# Side-chain swaps in a nanobody against RecX

The target, regulatory protein RecX from Bacillota (possibly a single domain of it): MEKYEPLTLEQINILLKCYYLKRYTKVAMTENISADKVKRIKENAFRSIRLAYSKSYMQGKRFDGKAVLQHMAERCGITDEELTAIFDDYIAEGLASENKRYWERIKKKGNIPTAAELLDFIYDKFEVDIEGFIG

The starting nanobody: QVQLVESGGGLVQAGGSLRLSCAASGSIFRHNVMGWYRQAPGKQRELVATITSAGITKYADSVKGRFTISRDNAKNTVYLQMNSLKPEDTAVYYCRHAGIRGGRVAAYWGQGTQVTVSS

In silico complex, binder last:
């Protein structure tokens, strides 16, 4: 996986909150940042997703959450196992929150979503699924 | 800046036990993993055990059932209880702290503590 910048945890966090809070102003309040900044982070994240898909398609490789996880770990200078553990902790926090039902929708099998499933959801589904949700 | 202070290493006979501690201080990221790696002379540094701030653990096959990792989040301290020690466990043991917040990687190593297991 060559040359694309993976999403940051900040970008992933903002995208997920846009998904279940529905309004830039609610996300802005929750994150203690401006609604304009929420919008800019979301738009930059979508640009990064589209670029990642473009590069993967040109190389004829399957683009999925496992591949993204491996690429993120490489770019961050940590192991796949360490990054997975950090995502597992983040997912556990979401499942313990009032937004549990939205986090549970991410899983494909088992009782809880995996890091790879979260990244599948963000990269594969999100732009298409959220096109009309932003007010 | 995270500082890692390791303690508890030493010399022990085969079959014995040691408990390593690693206290983390400074700017601690909420979503993090701490753990222990070891390096014997002439070998590559290898994973021993990790634990997340939520308590999720992982062990290398070579230590599973003999070593137990735990953490005290209030003290930001991770522990490695090493039982049934073998001469093959002789190594410098390094504490590691890794986390991501806001897209930045913050990974740190301790200075290392020697564990020597005699026959």
């Amino acid at each position: 996986m060559e040359k694309y910048e993976p999403l940051t945890l900040e970008q992933i966090n903002i995208l997920l909150k846009c998904y279940y809070l529905k309004r830039y102003t609610k996300v802005a309040m929750t994150e203690n940042i401006s609604a304009d900044k929420v919008k800019r982070i979301k738009e930059n994240a979508f640009r990064s997703i589209r670029l990642a898909y473009s590069k993967s398609y040109m190389q004829g490789k399957r683009f999925d959450g496992k591949a993204v996880l491996q690429h993120m770990a490489e770019r961050c200078g940590i192991t796949d196992e360490e990054l997975t553990a950090i995502f597992d902790d983040y997912i556990a926090e979401g499942l313990a929150s009032e937004n549990k039902r939205y986090w549970e929708r991410i899983k494909k099998k088992g009782n809880i979503p995996t890091a790879a499933e979260l990244l599948d959801f963000i990269y594969d589904k999100f732009e298409v699924d959220i096109e009309g949700f932003i007010g | 800046q995270v500082q890692l202070v390791e303690s508890g290493g030493g010399l022990v006979q085969a079959g014995g036990s040691l408990r390593l501690s690693c206290a983390a201080s400074g700017s601690i990221f909420r979503h993090n993993v701490m753990g222990w790696y070891r390096q014997a002379p002439g070998k590559q540094r290898e994973l021993v055990a990790t634990i997340t701030s939520a308590g999720i653990t992982k062990y290398a096959d070579s230590v599973k059932g003999r070593f137990t990792i735990s953490r005290d989040n209030a003290k930001n301290t991770v522990y490695l209880q090493m039982n049934s020690l073998k001469p093959e466990d002789t190594a410098v043991y390094y504490c590691r702290h890794a986390g991501i917040r806001g897209g930045r990687v913050a990974a740190y190593w301790g200075q290392g503590t020697q564990v020597t297991v005699s026959s």

Numbering is sequential along each chain, with no antibody scheme applied. Every structure and binding effect described here is a computational prediction, not a measurement.

The site was largely helical and acidic, with hydrophobic residues alongside. In the binder's CDR1, R30 formed a salt bridge with target E93, and H31 lay beside it. CDR2 hydrogen-bonded to target D89. Binder Y37, in the framework, and R96, in CDR3, both engaged target E82. Further along CDR3, I100 rested on target L9 and I86, and V105 on target C76.

## A98->N + A107->Y

Both alanines sat in CDR3, A98 grazing target E82 and I86, and A107 grazing target I78. The variant came out behind the starting design in the prediction. It had no reliable placement on RecX; perhaps one or both larger side chains lacked room.

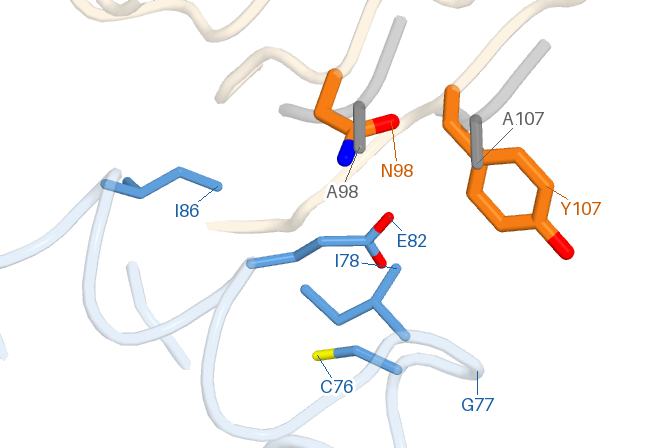
A98->N + A107->Y near target I78, E82 and I86, with old side chains gray, new ones orange and target residues blue. These views use one predicted model apiece and draw its polar contacts as dashes; the text counts only contacts that most of the models share.

## H31->F + V105->T

Binder H31 hydrogen-bonded to target D89 and E93 and leaned on Y90, while V105 met target C76. The modelled interface improved, making this the running best.

F31 gave up the hydrogen bonds but lay against target D89, Y90 and E93, and T105 only brushed C76. Binder S53 gained a backbone hydrogen bond to D89, while binder Y37 lost its bond to E82. A nonpolar ring may suit the surface around Y90, though neither swap was tested alone.

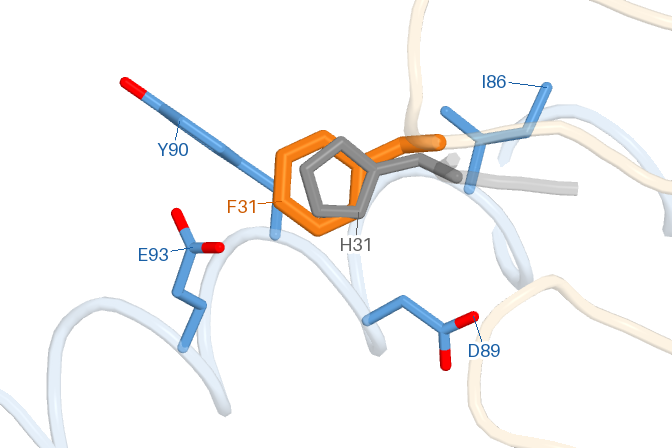
H31->F beside target I86, D89, Y90 and E93.

## R96->I + G102->S

Binder R96 lay against target E82 and formed a salt bridge with it; G102, also in CDR3, had no lasting contact. The modelled interface deteriorated sharply, and no dependable pose emerged. Isoleucine cannot pair with a carboxylate, so the missing charge was a likely cause.

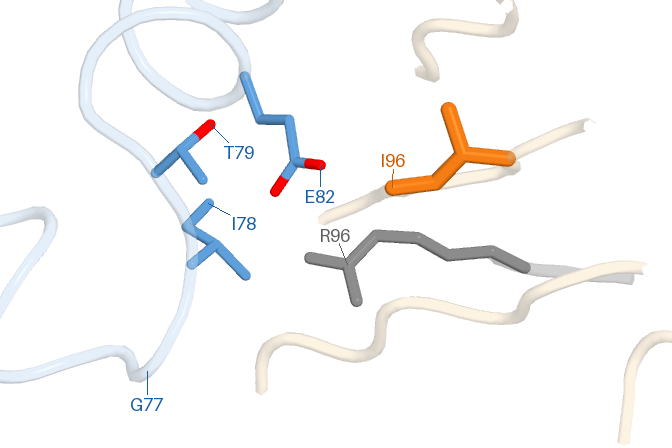
R96->I near target G77, I78, T79 and E82.

## G102->N + A107->I

Binder G102 was free of the target, and A107 skimmed target C76, G77 and I78. This variant fell far behind in the prediction, with no trustworthy pose. As in the first variant, position 107 had grown, hinting at limited space beside that target loop.

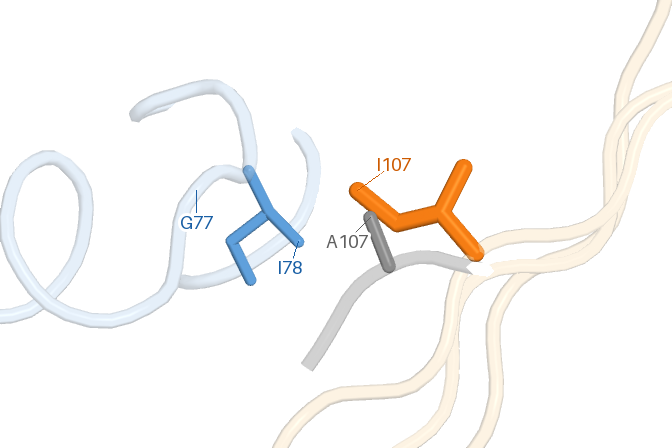
A107->I next to target G77 and I78.

## V33->Y + G102->S

V33, in CDR1, lightly touched target E82, A85 and I86, whereas G102 held nothing steadily. The prediction put the pair behind the running best.

Y33 pressed on target E82 and A85, S102 stayed unengaged, and binder I100 reached target L9 in a shifted pose. The bulky ring may have nudged the binder out of a better fit.

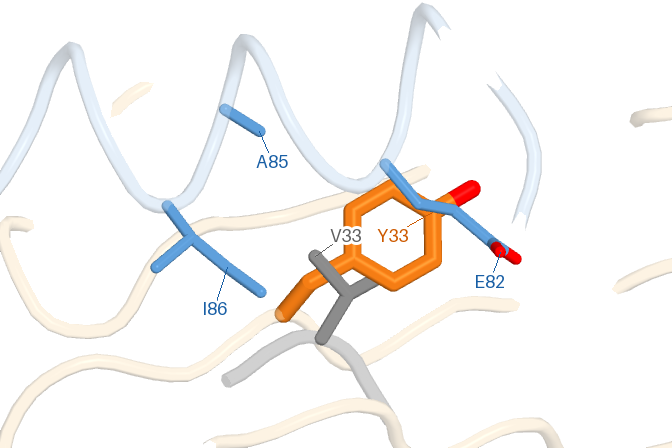
V33->Y facing target E82, A85 and I86.

## R96->Y + R104->K

Two CDR3 arginines changed: R96, the partner of target E82, and R104, which grazed target R75 and C76. A large deterioration of the modelled interface followed, leaving the binder's position uncertain. Lysine preserved the charge at 104, so suspicion fell on 96, where tyrosine offered a hydrogen-bond donor but no charge.

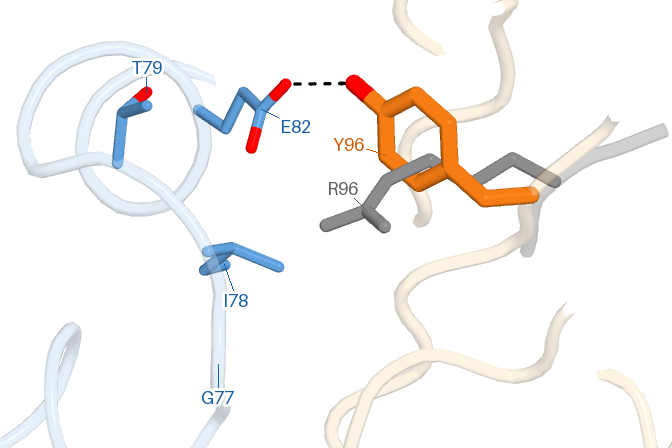
R96->Y near target G77, I78, T79 and E82.

## R96->N + R104->W

The same arginines were swapped, one bridging to target E82 and the other skirting R75 and C76. In the prediction, the variant trailed far behind.

The binder adopted a different pose, with N96 out of steady contact and W104 against target E82. Short, neutral asparagine probably could not anchor the original arrangement.

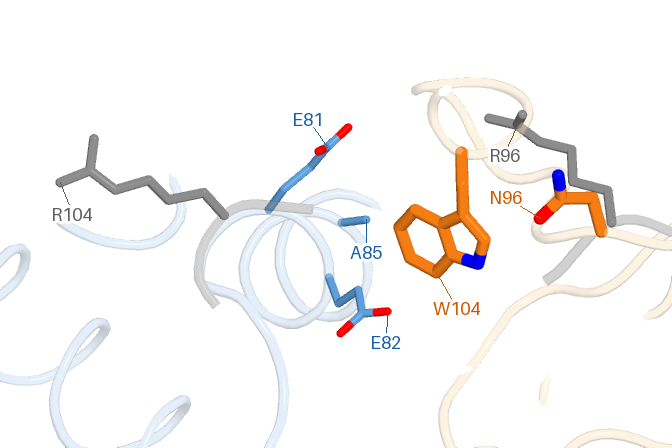
R96->N + R104->W with target E81, E82 and A85, the old binder laid onto the new pose.

## F31->M + I100->V

Binder F31 covered target D89, Y90 and E93, and I100 now rested on target C76 and L83. The variant came out about level in the prediction and was not kept.

M31 retained target D89 and Y90, V100 met target P6 and I86, and binder Y37 regained its bond to E82. Both swaps preserved hydrophobic character, which may explain the tolerance.

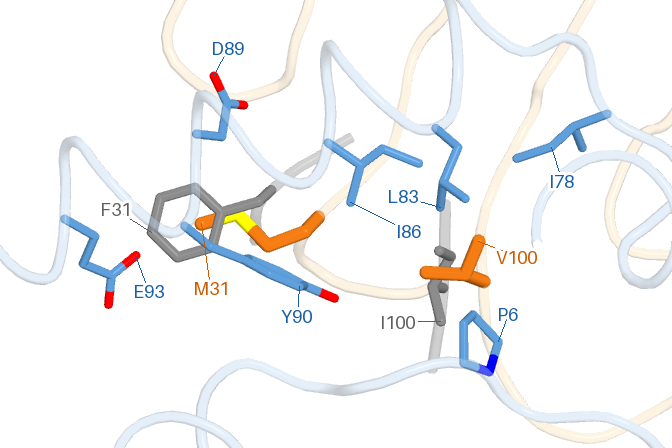
F31->M + I100->V among target P6, L83, I86, D89, Y90 and E93.

## T52->L + G102->I

T52, in CDR2, hydrogen-bonded to target D89, while G102 had no regular partner. The modelled interface deteriorated badly, and the binder found no convincing placement. Leucine removed a hydroxyl beside an acid, and isoleucine could have restricted the CDR3 backbone; either might have been responsible.

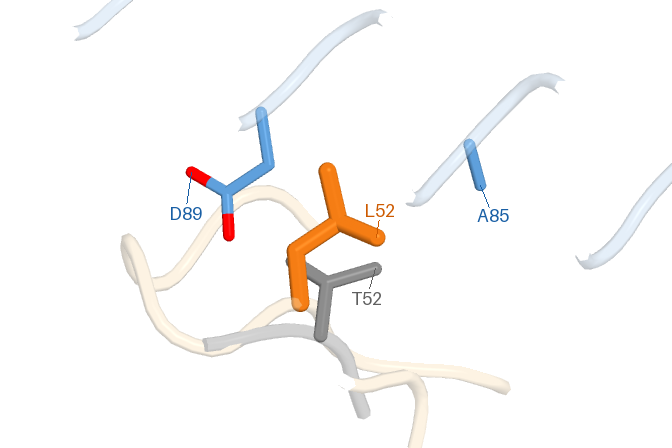
T52->L beside target A85 and D89.

## G102->N + R104->L

Binder G102 stood clear of the target, and R104 just reached target R75 and C76. The prediction was essentially unchanged, so the running best stayed.

N102 brushed target T8 and E10, and L104 kept arginine's faint contacts. Both positions seemed peripheral in this pose. The tolerance of N102 also pointed to A107->I as the likelier problem in their earlier pairing.

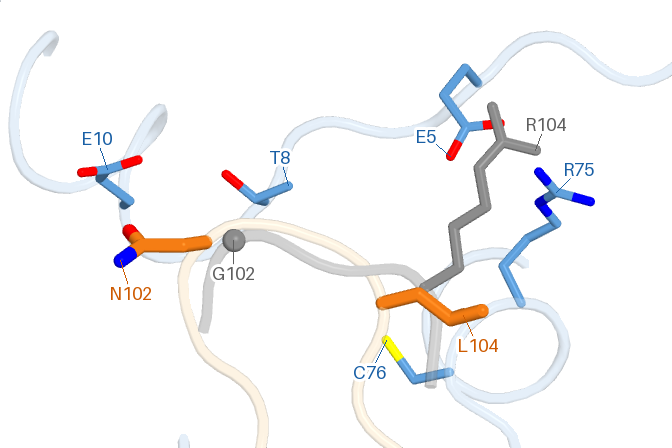
G102->N + R104->L near target T8, E10, R75 and C76.

## N32->S + I100->V + R101->Y + T105->I

N32, in CDR1, grazed target I86. In CDR3, I100 lay on target C76 and L83, R101 had no persistent contact, and T105 skimmed C76. Together the swaps came out ahead in the prediction and formed the new running best.

I105 took over target C76 and L83, and V100 settled on target L9. S32 brushed target D89, while Y101 remained free. Binder F31 added target I86, R96 bonded to the backbone of target G77, and G103 paired backbone to backbone with target E10. CDR2 lost some hydrogen bonds to D89. Better filling of the hydrophobic patch plausibly helped seat CDR3, but no single swap could be credited.

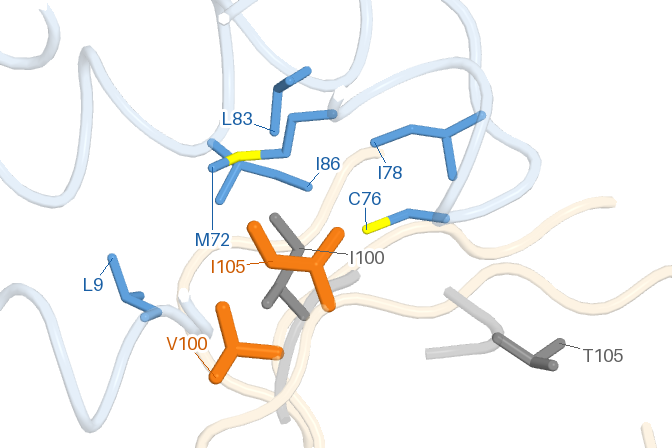
T105->I + I100->V with target L9, C76, L83 and I86, the old binder laid onto the new pose.

## V100->Y + R104->G

Binder V100 sat against target L9, and R104 now lay along target T8. With these swaps, the modelled interface deteriorated.

Y100 only grazed target E10, and G104 had no stable contact. Although binder I105 gained target I78, F31 lost target L9 and I86, and R96 lost its bond to target G77. Tyrosine may have been too large for the spot, or glycine may have loosened the loop.

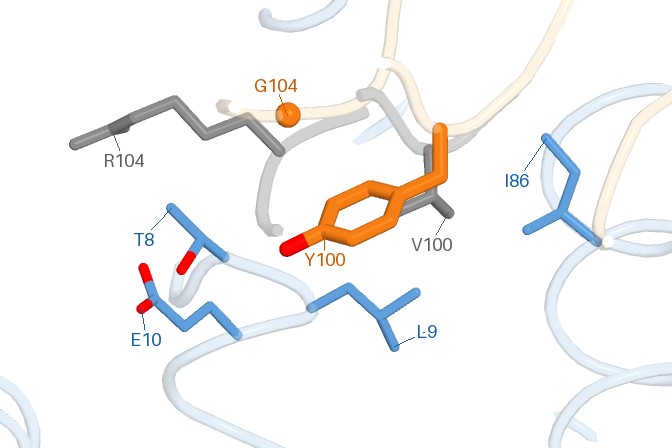
V100->Y + R104->G near target T8, L9, E10 and I86.

## R30->D + F31->I + T52->D + G103->L

Binder R30 paired with target E93, and F31 spanned target L9, I86, D89, Y90 and E93. T52 skimmed target A85 and D89, while G103 made backbone bonds with target L9 and E10. The variant landed far behind in the prediction.

No credible pose remained. The new aspartates probably faced repulsion from target E93 and D89, though losing the ring or the flexible glycine could also have mattered.

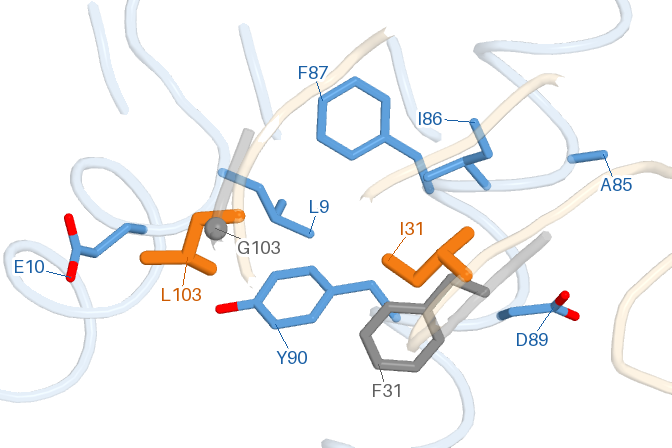
F31->I + G103->L near target L9, E10, I86, D89 and Y90, the variant laid onto the earlier design's pose.

## F29->L + G102->N

Neither F29, in CDR1, nor G102, in CDR3, consistently touched RecX. The modelled interface held about steady, and the swaps were not carried forward. L29 and N102 were equally unengaged, consistent with positions outside the contact surface.

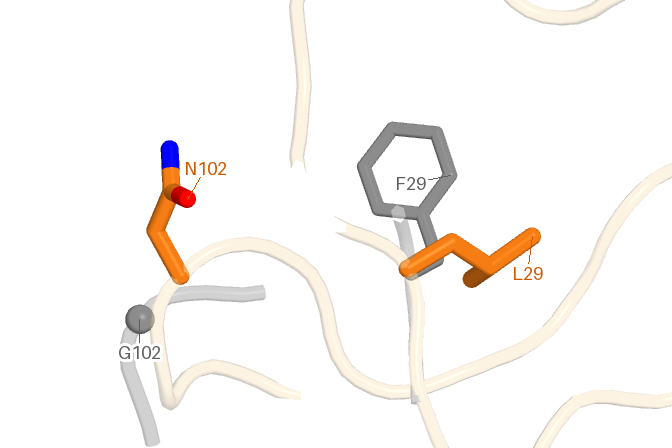
F29->L + G102->N, with no target residue close enough to be drawn.

## F29->L + A106->L

Binder F29 had no lasting contact, and A106, in CDR3, grazed target I78. This pair improved the modelled interface and became the running best.

Neither leucine engaged the target steadily. Binder Y37 recovered its hydrogen bond to target E82, and binder A98 lost contact with that residue. Since L29 had made little difference alongside N102, L106 was the likelier contributor, perhaps by shaping CDR3. The contacts did not clearly explain the gain.

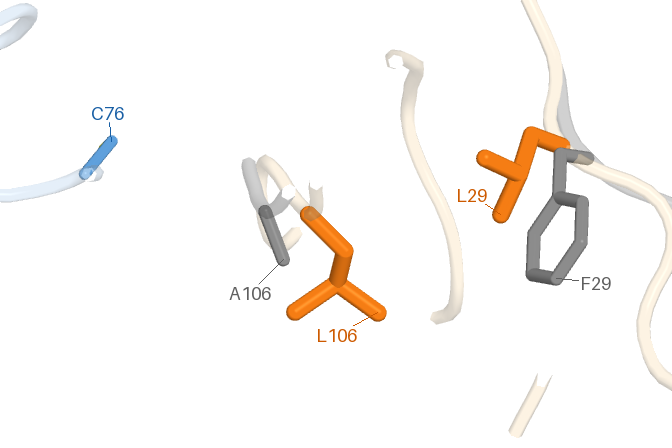
F29->L + A106->L, with target C76 drawn.

## G103->N + I105->E

Binder G103 hydrogen-bonded to the backbone of target L9 and E10, and I105 nestled against target C76 and L83. The modelled interface deteriorated markedly.

In a shifted pose, N103 lost hold of the target and E105 merely brushed C76. CDR2 rearranged its bonds to target D89, while binder R96 and R104 lost target G77 and T8, respectively. A carboxylate likely suited the hydrophobic patch poorly, and asparagine may have disturbed a backbone shape that glycine allowed.

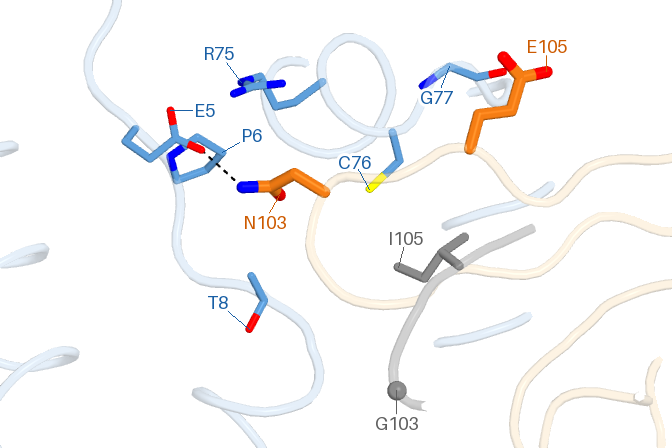
G103->N + I105->E near target T8, R75, C76 and G77, the old binder laid onto the new pose.

## S32->N + T52->N + S53->R + R96->H

Binder S32 and T52 lightly touched target D89, with T52 also near A85, and S53 hydrogen-bonded to D89. R96 held target E82 and the G77 backbone. The prediction placed this variant far behind.

Yet new contacts appeared. N32 met target I86, N52 bonded to target A85 and D89, R53 made a backbone bond to D89, and binder L47 and K58 reached target E81. H96 hydrogen-bonded to E82 without the salt bridge. Meanwhile, binder R30 lost its bridge to E93, and F31 lost L9 and I86. The gains apparently could not compensate for the lost charge pairs and packing.

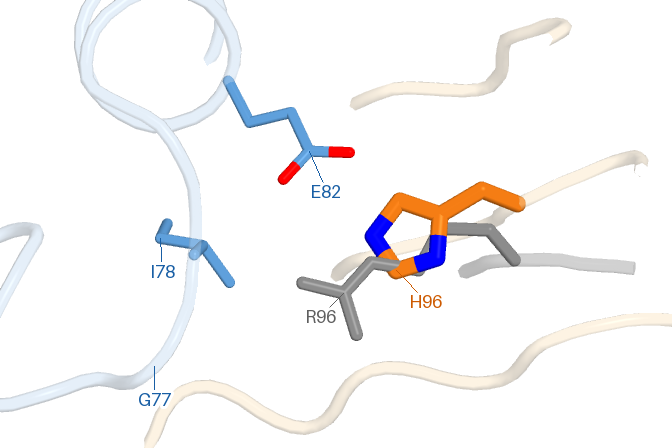
R96->H facing target G77, I78 and E82.

## S53->K + I105->W

Binder S53 hydrogen-bonded to target D89, and I105 occupied the patch at target C76 and L83. The variant came out behind in the prediction.

W105 spread across target T8, L9, M72, C76, I78, L83, I86 and F87 and bonded to the L7 backbone. Binder A98 regained target E82. K53 bonded to D89 through the backbone, forming no salt bridge. Tryptophan may have crowded the patch, or serine's hydroxyl may have been missed; the broader contact alone did not explain the result.

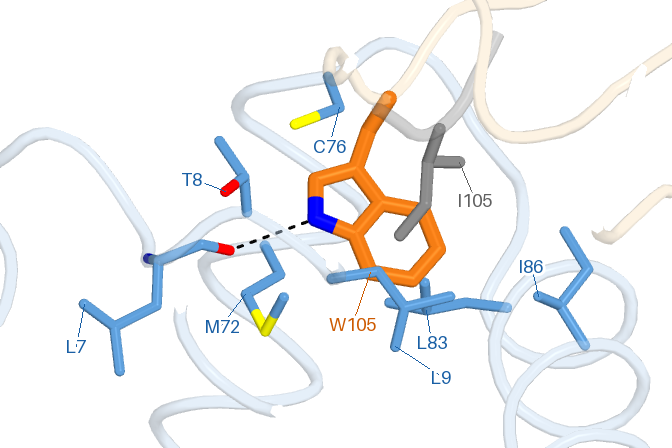
I105->W among target L7, T8, L9, M72, C76, L83 and I86.

## The overall best

The best design came out far ahead of the start in the prediction, with a confidently modelled interface. It carried F29->L, H31->F, N32->S, I100->V, R101->Y, V105->I (by way of threonine) and A106->L.

Its sequence: QVQLVESGGGLVQAGGSLRLSCAASGSILRFSVMGWYRQAPGKQRELVATITSAGITKYADSVKGRFTISRDNAKNTVYLQMNSLKPEDTAVYYCRHAGVYGGRILAYWGQGTQVTVSS

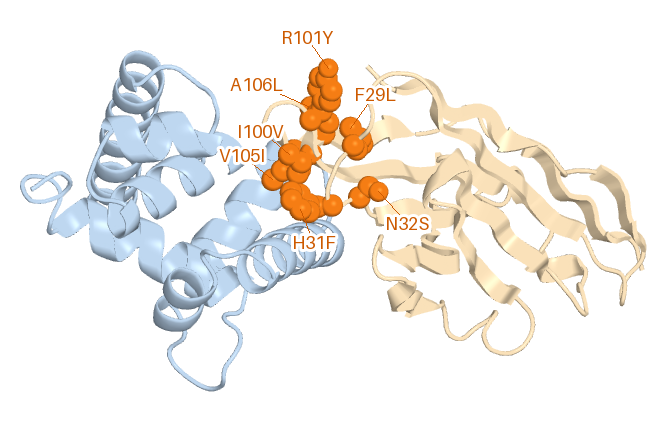
The final complex, with the target pale blue, the binder pale orange and side chains that differ from the start as orange spheres.

## What RecX wants from a binder

The predictions favor positive charges and hydrogen-bond donors facing the target's acids. Binder R96 paired with target E82 and bonded to the G77 backbone, and every variant replacing it fell far behind, although each carried other swaps. Binder R30 paired with target E93, while binder Y37 and S53 bonded to target E82 and D89, respectively.

They also favor well-fitted hydrophobic side chains: F31 over target L9, I86 and Y90, a compact aliphatic residue at 100 against L9, and isoleucine at 105 against C76 and L83. Glycine at 103 allowed backbone pairing with target L9 and E10, with binder R104 alongside T8. Leucine at 106 may help indirectly.

The swaps to avoid, inferred from combinations, are acids at binder positions 30, 52 or 105, larger residues at 103 or 107, and bulky aromatics at 33, 100 or 105. Added contact alone was no guarantee of better predicted binding.